How can a binder cover a small greasy patch while satisfying the charges around it? This site on a Pseudomonas DUF3969 family protein poses that problem: its helices display leucine and valine among acidic side chains and a few arginines. The binder is a nanobody. All structures and outcomes are computed, not measured, with each swap judged by how a structure predictor scores the interface.

Target sequence: MKDMSLVLEVFEAEEAARFLSALSIGLLISVQNGTMSLEEAERLLFSPRNSRILREKGISPELSRLVMDCCELEDVLSLVPSEFNNSLQMVLDRFISFLKSSKVRETDLNFLEIR

Starting nanobody: DVQLVESGGGLVQAGGSLRLSCAASGFTFGWFSDYWGRQAPGKGREWVSGIFISLGIIAYASSVKGRFTISRDNAKNTLYLQMNNLKPEDTALYYCVKKPSRDDDSDDDAGKLDYWGQGTQVTVSS

Predicted complex (target, then binder):
């Protein structure tokens, strides 16, 4: 069985929050455009487990909350699908606002590695 | 030890109002969603209204929008459904549903551990 991993090493909480916000925006746009299912986005990032990890690692309480908002989109889709598109857009706008307000750091080495 | 107890049902004339309550015990802080469902005799269950707490939205089935109002009191851990301008078609057993939070490393990832109350009967006479 092939062994492969994609690793991003980020050493500052604010830089991690910026990266995860950008990734979340990309995932939500992919769901919105129909190129990715909500289920796939949940497997990649939007899980209660990941929300807890973000909170416990002190990366960002707001980002942790936004990840939980994404988890609840599944309930909206199953119970009231007519509200899904508006709810998705609302969460997407909140990620965009979060990223806009975040601090940019010009410091330590951050890199993406395929292993 | 999770309990949901509905109350406030009864017999009412068309055009009347009722307020249903659902008192919850044994739940921990941070539940995701609460909703009311109903089941008329000989019909399947119908979702009526829900609160999506994380998203901060409230939604209603089209058949009740404008007539019913859902609310909750977090201090009392109680969910409410104010039903106005009741119609005979609203006759049903009404029950609340709560989706519990999972443990962070929960092996029970089935999201199927919804808790249902016994229900409270609402009968609307013409």
């Amino acid at each position: 069985m092939k062994d492969m991993s994609l690793v991003l090493e980020v050493f500052e909480a604010e830089e991690a929050a910026r990266f995860l916000s950008a990734l979340s925006i990309g995932l939500l746009i992919s769901v919105q455009n129909g190129t990715m299912s909500l289920e796939e986005a949940e497997r990649l990032l939007f899980s209660p487990r990941n929300s807890r990890i973000l909170r416990e690692k002190g990366i960002s309480p707001e980002l942790s909350r936004l990840v939980m908002d994404c988890c609840e989109l599944e309930d909206v889709l199953s119970l009231v699908p007519s509200e899904f598109n508006n709810s998705l857009q609302m969460v997407l706008d909140r990620f965009i606002s979060f990223l806009k307000s975040s601090k940019v750091r010009e410091t330590d080495l951050n890199f993406l590695e395929i292993r | 030890d999770v309990q949901l107890v509905e109350s406030g049902g009864g017999l009412v004339q068309a055009g009347g109002s009722l307020r249903l309550s659902c008192a919850a015990s044994g739940f921990t802080f941070g539940w995701f969603s609460d909703y009311w469902g109903r089941q008329a005799p000989g019909k399947g269950r119908e979702w009526v209204s829900g609160i999506f707490i994380s998203l901060g939205i409230i939604a209603y089935a089209s058949s009740v929008k404008g007539r019913f109002t859902i609310s909750r009191d977090n201090a009392k851990n109680t969910l409410y459904l104010q039903m106005n301008n009741l119609k005979p078609e609203d006759t049903a057993l009404y029950y609340c549903v709560k989706k519990p939070s999972r443990d962070d490393d929960s092996d029970d990832d089935a999201g199927k551990l919804d808790y249902w109350g016994q229900g409270t009967q609402v009968t609307v006479s013409s």

Numbering is sequential along each chain, not by an antibody scheme. Initially, binder Tyr35, Trp47 and Phe52 gather around target Leu79, the CDR2 backbone hydrogen-bonds to target Glu72, and binder Lys99 pairs with target Asp75. Each round modifies the template, the best design so far.

## Round 1: An aromatic in CDR3

Problem: What does Asp104Tyr do?

Solution: It is predicted to be harmless, and the template stays. Binder Asp104 forms a salt bridge with target Arg52 but sits near the like-charged Glu56. Tyrosine instead rests against target Arg49 and Arg52, so new packing and relieved repulsion may offset the lost bridge.

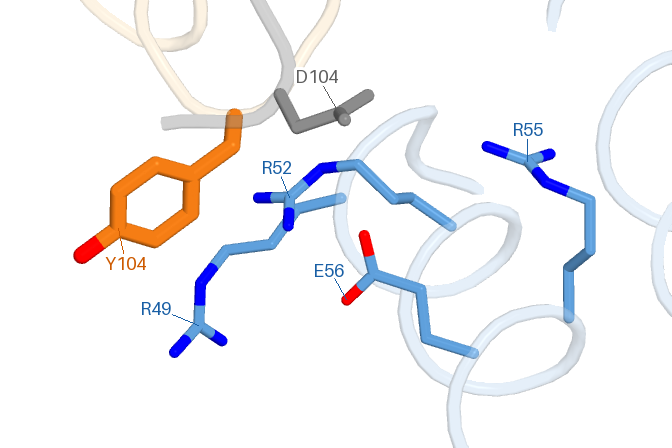
Asp104Tyr, with the old side chain gray, the new one orange, and target Arg49, Arg52 and Glu56 blue. Throughout, dashed lines are the polar contacts of just the one model drawn; a bond that most other predictions lack is treated as absent in the text.

## Round 2: Histidine in CDR1

Problem: How does Phe32His fare?

Solution: It is inferior by the score. Either ring only grazes target Glu72. Binder Asp104 loses its bridge to target Arg52, but round 1 tolerates that, so the contacts leave this unexplained.

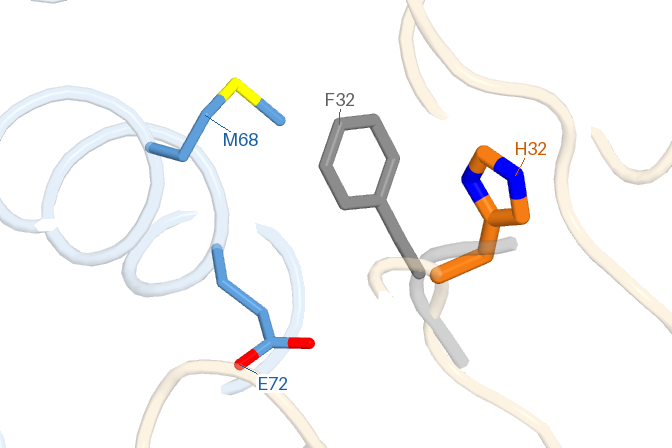
Phe32His beside target Met68 and Glu72.

## Round 3: Across two loops

Problem: What follows from Leu55Val, Ile57Asn and Asp104Trp?

Solution: They are predicted to diminish binding sharply, and the nanobody cannot be placed reliably. In the template, CDR2 residues Leu55 and Ile57 both touch target Met90. Shortening one and making the other polar may erode that hydrophobic contact, though no swap is isolated.

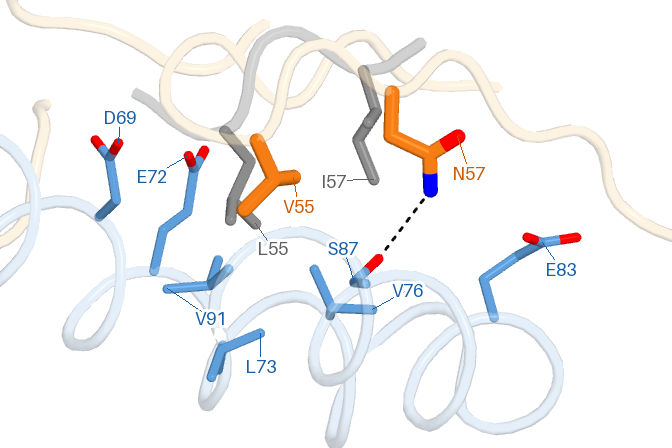
Leu55Val and Ile57Asn with target Glu72, Leu73 and Val76.

## Round 4: Lysine in CDR2

Problem: What is the effect of Ala59Lys?

Solution: The swap is computed to be unfavorable. Alanine nestles against target Val80, whereas lysine leaves it to pair with target Glu83. A salt bridge competing with water may not repay the lost nonpolar contact.

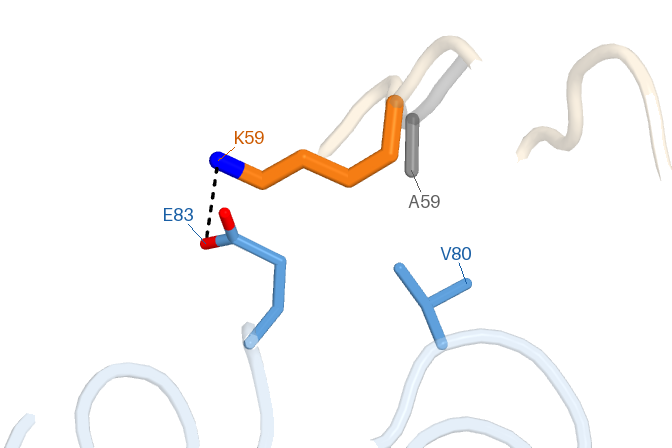
Ala59Lys near target Val80 and Glu83.

## Round 5: Rings and a charge reversal

Problem: How do Phe32Tyr, Ser33His and Asp104Lys perform?

Solution: Together they are expected to hurt. Binder His33 hydrogen-bonds to target Asp75, but Tyr32 and Lys104 find no lasting partner. Binder Leu55 also loses target Leu73 and Met90, suggesting that lost packing outweighs the polar gains.

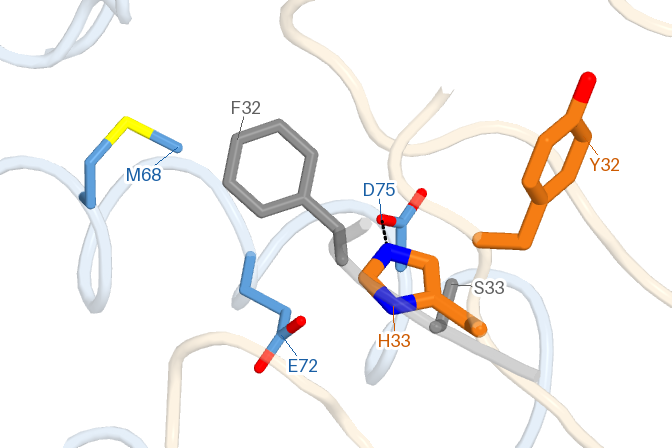
Ser33His and Phe32Tyr with target Met68, Glu72 and Asp75.

## Round 6: Polar groups in CDR2

Problem: What happens with Phe52Tyr and Ile53Asn?

Solution: The pair is far inferior by the score, with no dependable pose. Binder Phe52 normally touches target Val76, Leu79 and Val80, while the Ile53 backbone bonds to target Glu72. Burying a hydroxyl or disturbing the loop could be responsible.

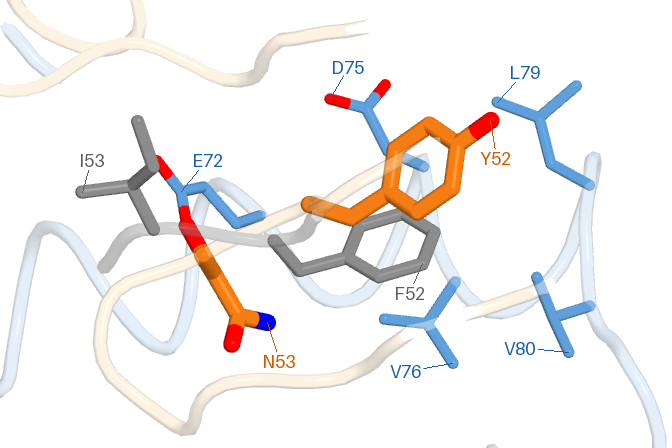
Phe52Tyr and Ile53Asn with target Glu72, Val76, Leu79 and Val80.

## Round 7: Hydrophobic shapes

Problem: What comes of Tyr35Phe, Phe52Ile and Leu55Ile?

Solution: They are predicted to be very harmful, leaving the docking uncertain. The original side chains cover target Leu73, Val76 and Leu79 between them. All the replacements are nonpolar, so greasiness alone seems insufficient.

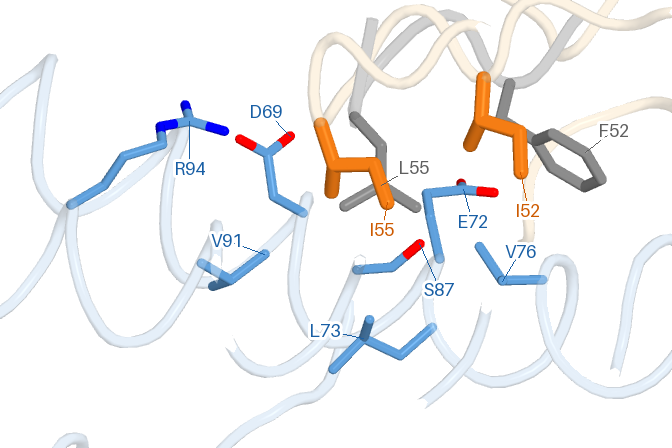
Leu55Ile and Phe52Ile near target Glu72, Leu73 and Val76.

## Round 8: Smaller side chains

Problem: How does Leu55Val fare alongside Asp104Gly?

Solution: This pair is predicted to diminish binding. Binder Val55 keeps the backbone bond to target Glu72 but trades target Asp69 and Met90 for Ser87 and Val91. Glycine gives up the bridge to target Arg52. Since that bridge appears dispensable, valine is the likelier cause, though unproven.

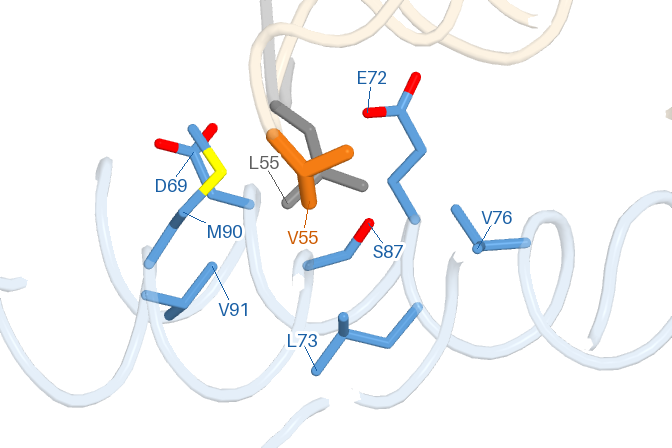
Leu55Val among target Asp69, Glu72, Ser87, Met90 and Val91.

## Round 9: All three loops

Problem: What do Tyr35Asp, Phe52Met and Asp104Lys do?

Solution: They are computed to be strongly unfavorable, and no trustworthy pose emerges. Two binder rings that cover target Leu79 become a carboxylate and a flexible chain, plausibly a poor match for a nonpolar surface.

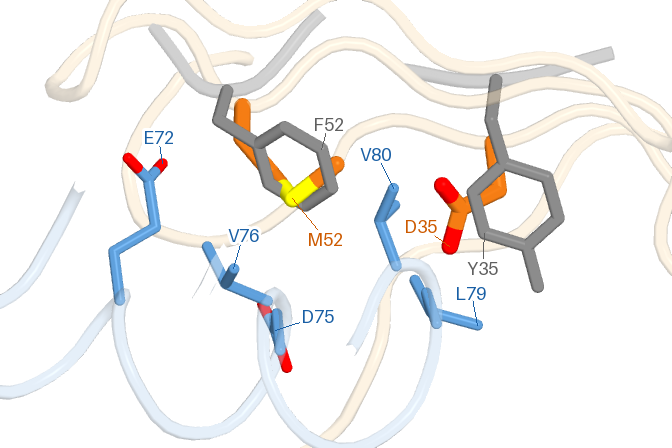
Phe52Met and Tyr35Asp with target Val76, Leu79 and Val80.

## Round 10: Valine and tryptophan

Problem: What about Phe52Val with Asp104Trp?

Solution: The combination is expected to hurt badly, and its placement is unresolved. Valine probably cannot span target Glu72 to Val80 as phenylalanine does. Every variant replacing binder Phe52 falls steeply, although each carries other swaps.

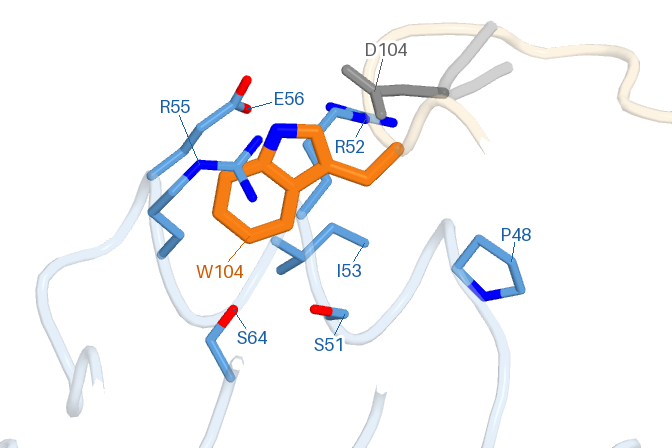
Asp104Trp, laid onto the earlier design's pose, near target Arg52, Arg55 and Glu56.

## Round 11: Glycine in CDR2

Problem: What does Ser54Gly change?

Solution: It is predicted to boost binding and enters the template. Serine's hydrogen bonds to target Asp69 vanish, but the glycine backbone keeps the bond to target Glu72 and adds one to Arg94. Glycine's flexibility may let the loop settle better, even as binder Leu55 loses target Asp69 and Met90.

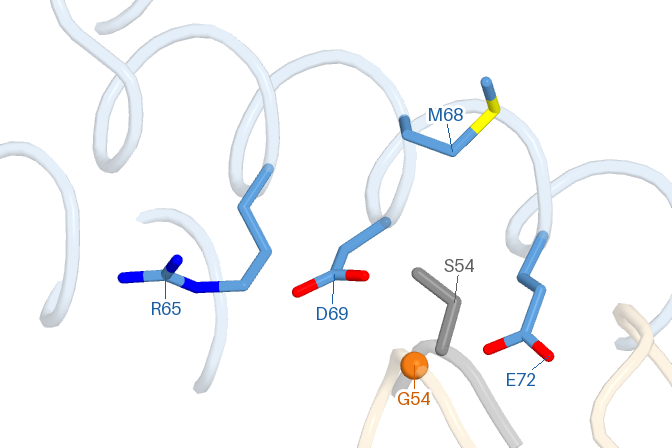
Ser54Gly beside target Met68, Asp69 and Glu72.

## Round 12: An isomer and a glycine

Problem: How do Ile57Leu and Asp108Gly compare with the template?

Solution: The pair is superior by the score, and both carry forward. Binder residue 57 shifts from target Met90 to Val76 and Glu83, and binder Lys99 gains a bridge to target Glu74. CDR3 residue 108 has no stable contact either way. Repacking or shedding negative charge against an acidic target could explain the gain.

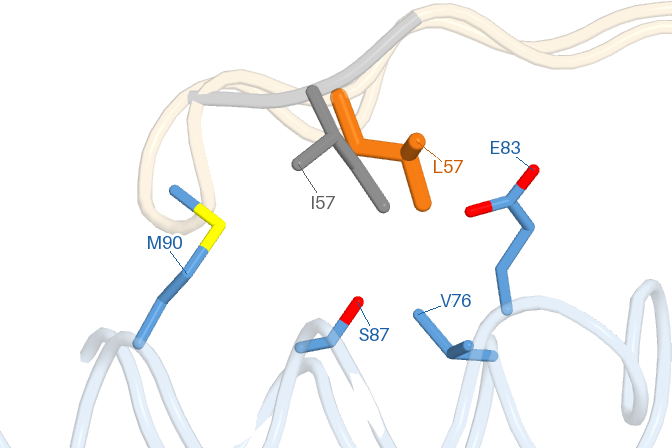
Ile57Leu with target Val76, Glu83 and Met90.

## Round 13: Along CDR2

Problem: What results from Leu55Phe, Leu57Val and Ala59Glu?

Solution: The set is predicted to be severely harmful, with no credible docking. The template residues touch target Leu73, Val76 and Val80, respectively. Crowding, lost reach or a new acid near target Glu83 might each contribute.

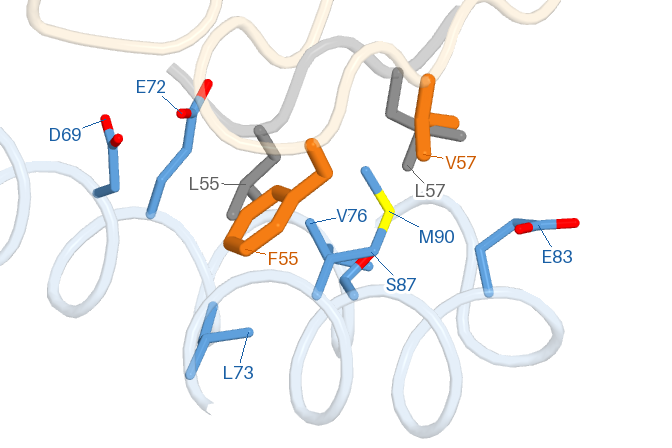
Leu55Phe and Leu57Val near target Leu73, Val76 and Glu83.

## Round 14: Rearranging acids

Problem: Where do Tyr35Asp, Asp103Glu and Asp104Asn lead?

Solution: They are computed to be roughly neutral and are not kept. Binder Asp35 loses target Leu79, and Asn104 has no persistent partner. Binder Glu103 bridges to target Arg55 and touches Met68, perhaps compensating. Tolerance of Tyr35Asp here points further toward Phe52Met in round 9.

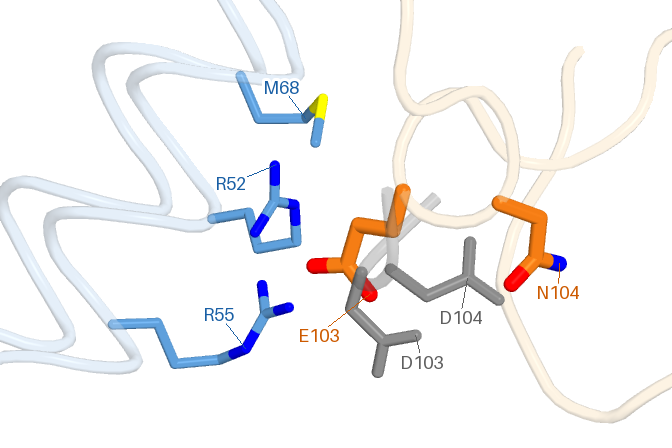
Asp103Glu and Asp104Asn with target Arg52, Arg55 and Met68.

## Round 15: CDR1 and CDR3

Problem: What is the effect of Ser33Thr, Pro100Ala and Asp103Val?

Solution: They are predicted to be helpful, and all are kept. Binder residue 33 moves its hydrogen bond from target Glu72 to Asp75. Binder Ala100 makes no lasting contact and Val103 merely brushes target Arg52. Binder Lys112 now engages target Asp75 and the Cys71 backbone, while binder Lys99 releases target Glu74. CDR3 may be rearranging, but no single swap can claim the gain.

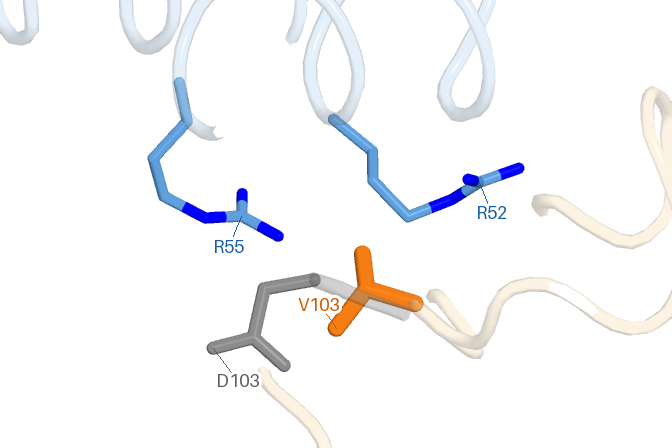
Asp103Val beside target Arg52 and Arg55.

## What does this target want?

The round 15 design is the best overall, carrying Ser33Thr, Ser54Gly, Ile57Leu, Pro100Ala, Asp103Val and Asp108Gly. It is far superior to the start by the score, with a moderately confident predicted interface.

Final nanobody: DVQLVESGGGLVQAGGSLRLSCAASGFTFGWFTDYWGRQAPGKGREWVSGIFIGLGLIAYASSVKGRFTISRDNAKNTLYLQMNNLKPEDTALYYCVKKASRVDDSDGDAGKLDYWGQGTQVTVSS

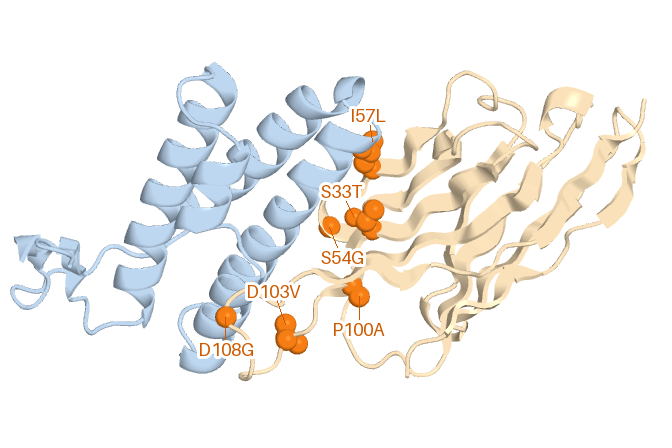
The final complex, with the target pale blue, the binder pale orange and side chains that differ from the start as orange spheres.

The predictions favor a closely fitted hydrophobic center: binder Phe52 over target Val76, Leu79 and Val80, supported by binder Trp47, leucines at 55 and 57, and a small Ala59. Binder Tyr35 seems more negotiable, while phenylalanine is preferred to histidine at 32.

Around that center, they favor partners for the target's charges. The backbones of binder Gly54 and Leu55 meet target Glu72, and binder Gly54 and Gly108 reach target Arg94 and Arg49, respectively. Binder Thr33, Lys99 and Lys112 converge on target Asp75.

They argue against replacing binder Phe52, reshaping Leu55 or putting a charge at 59, although much of that evidence comes from combined swaps. A new salt bridge alone does not guarantee better predicted binding.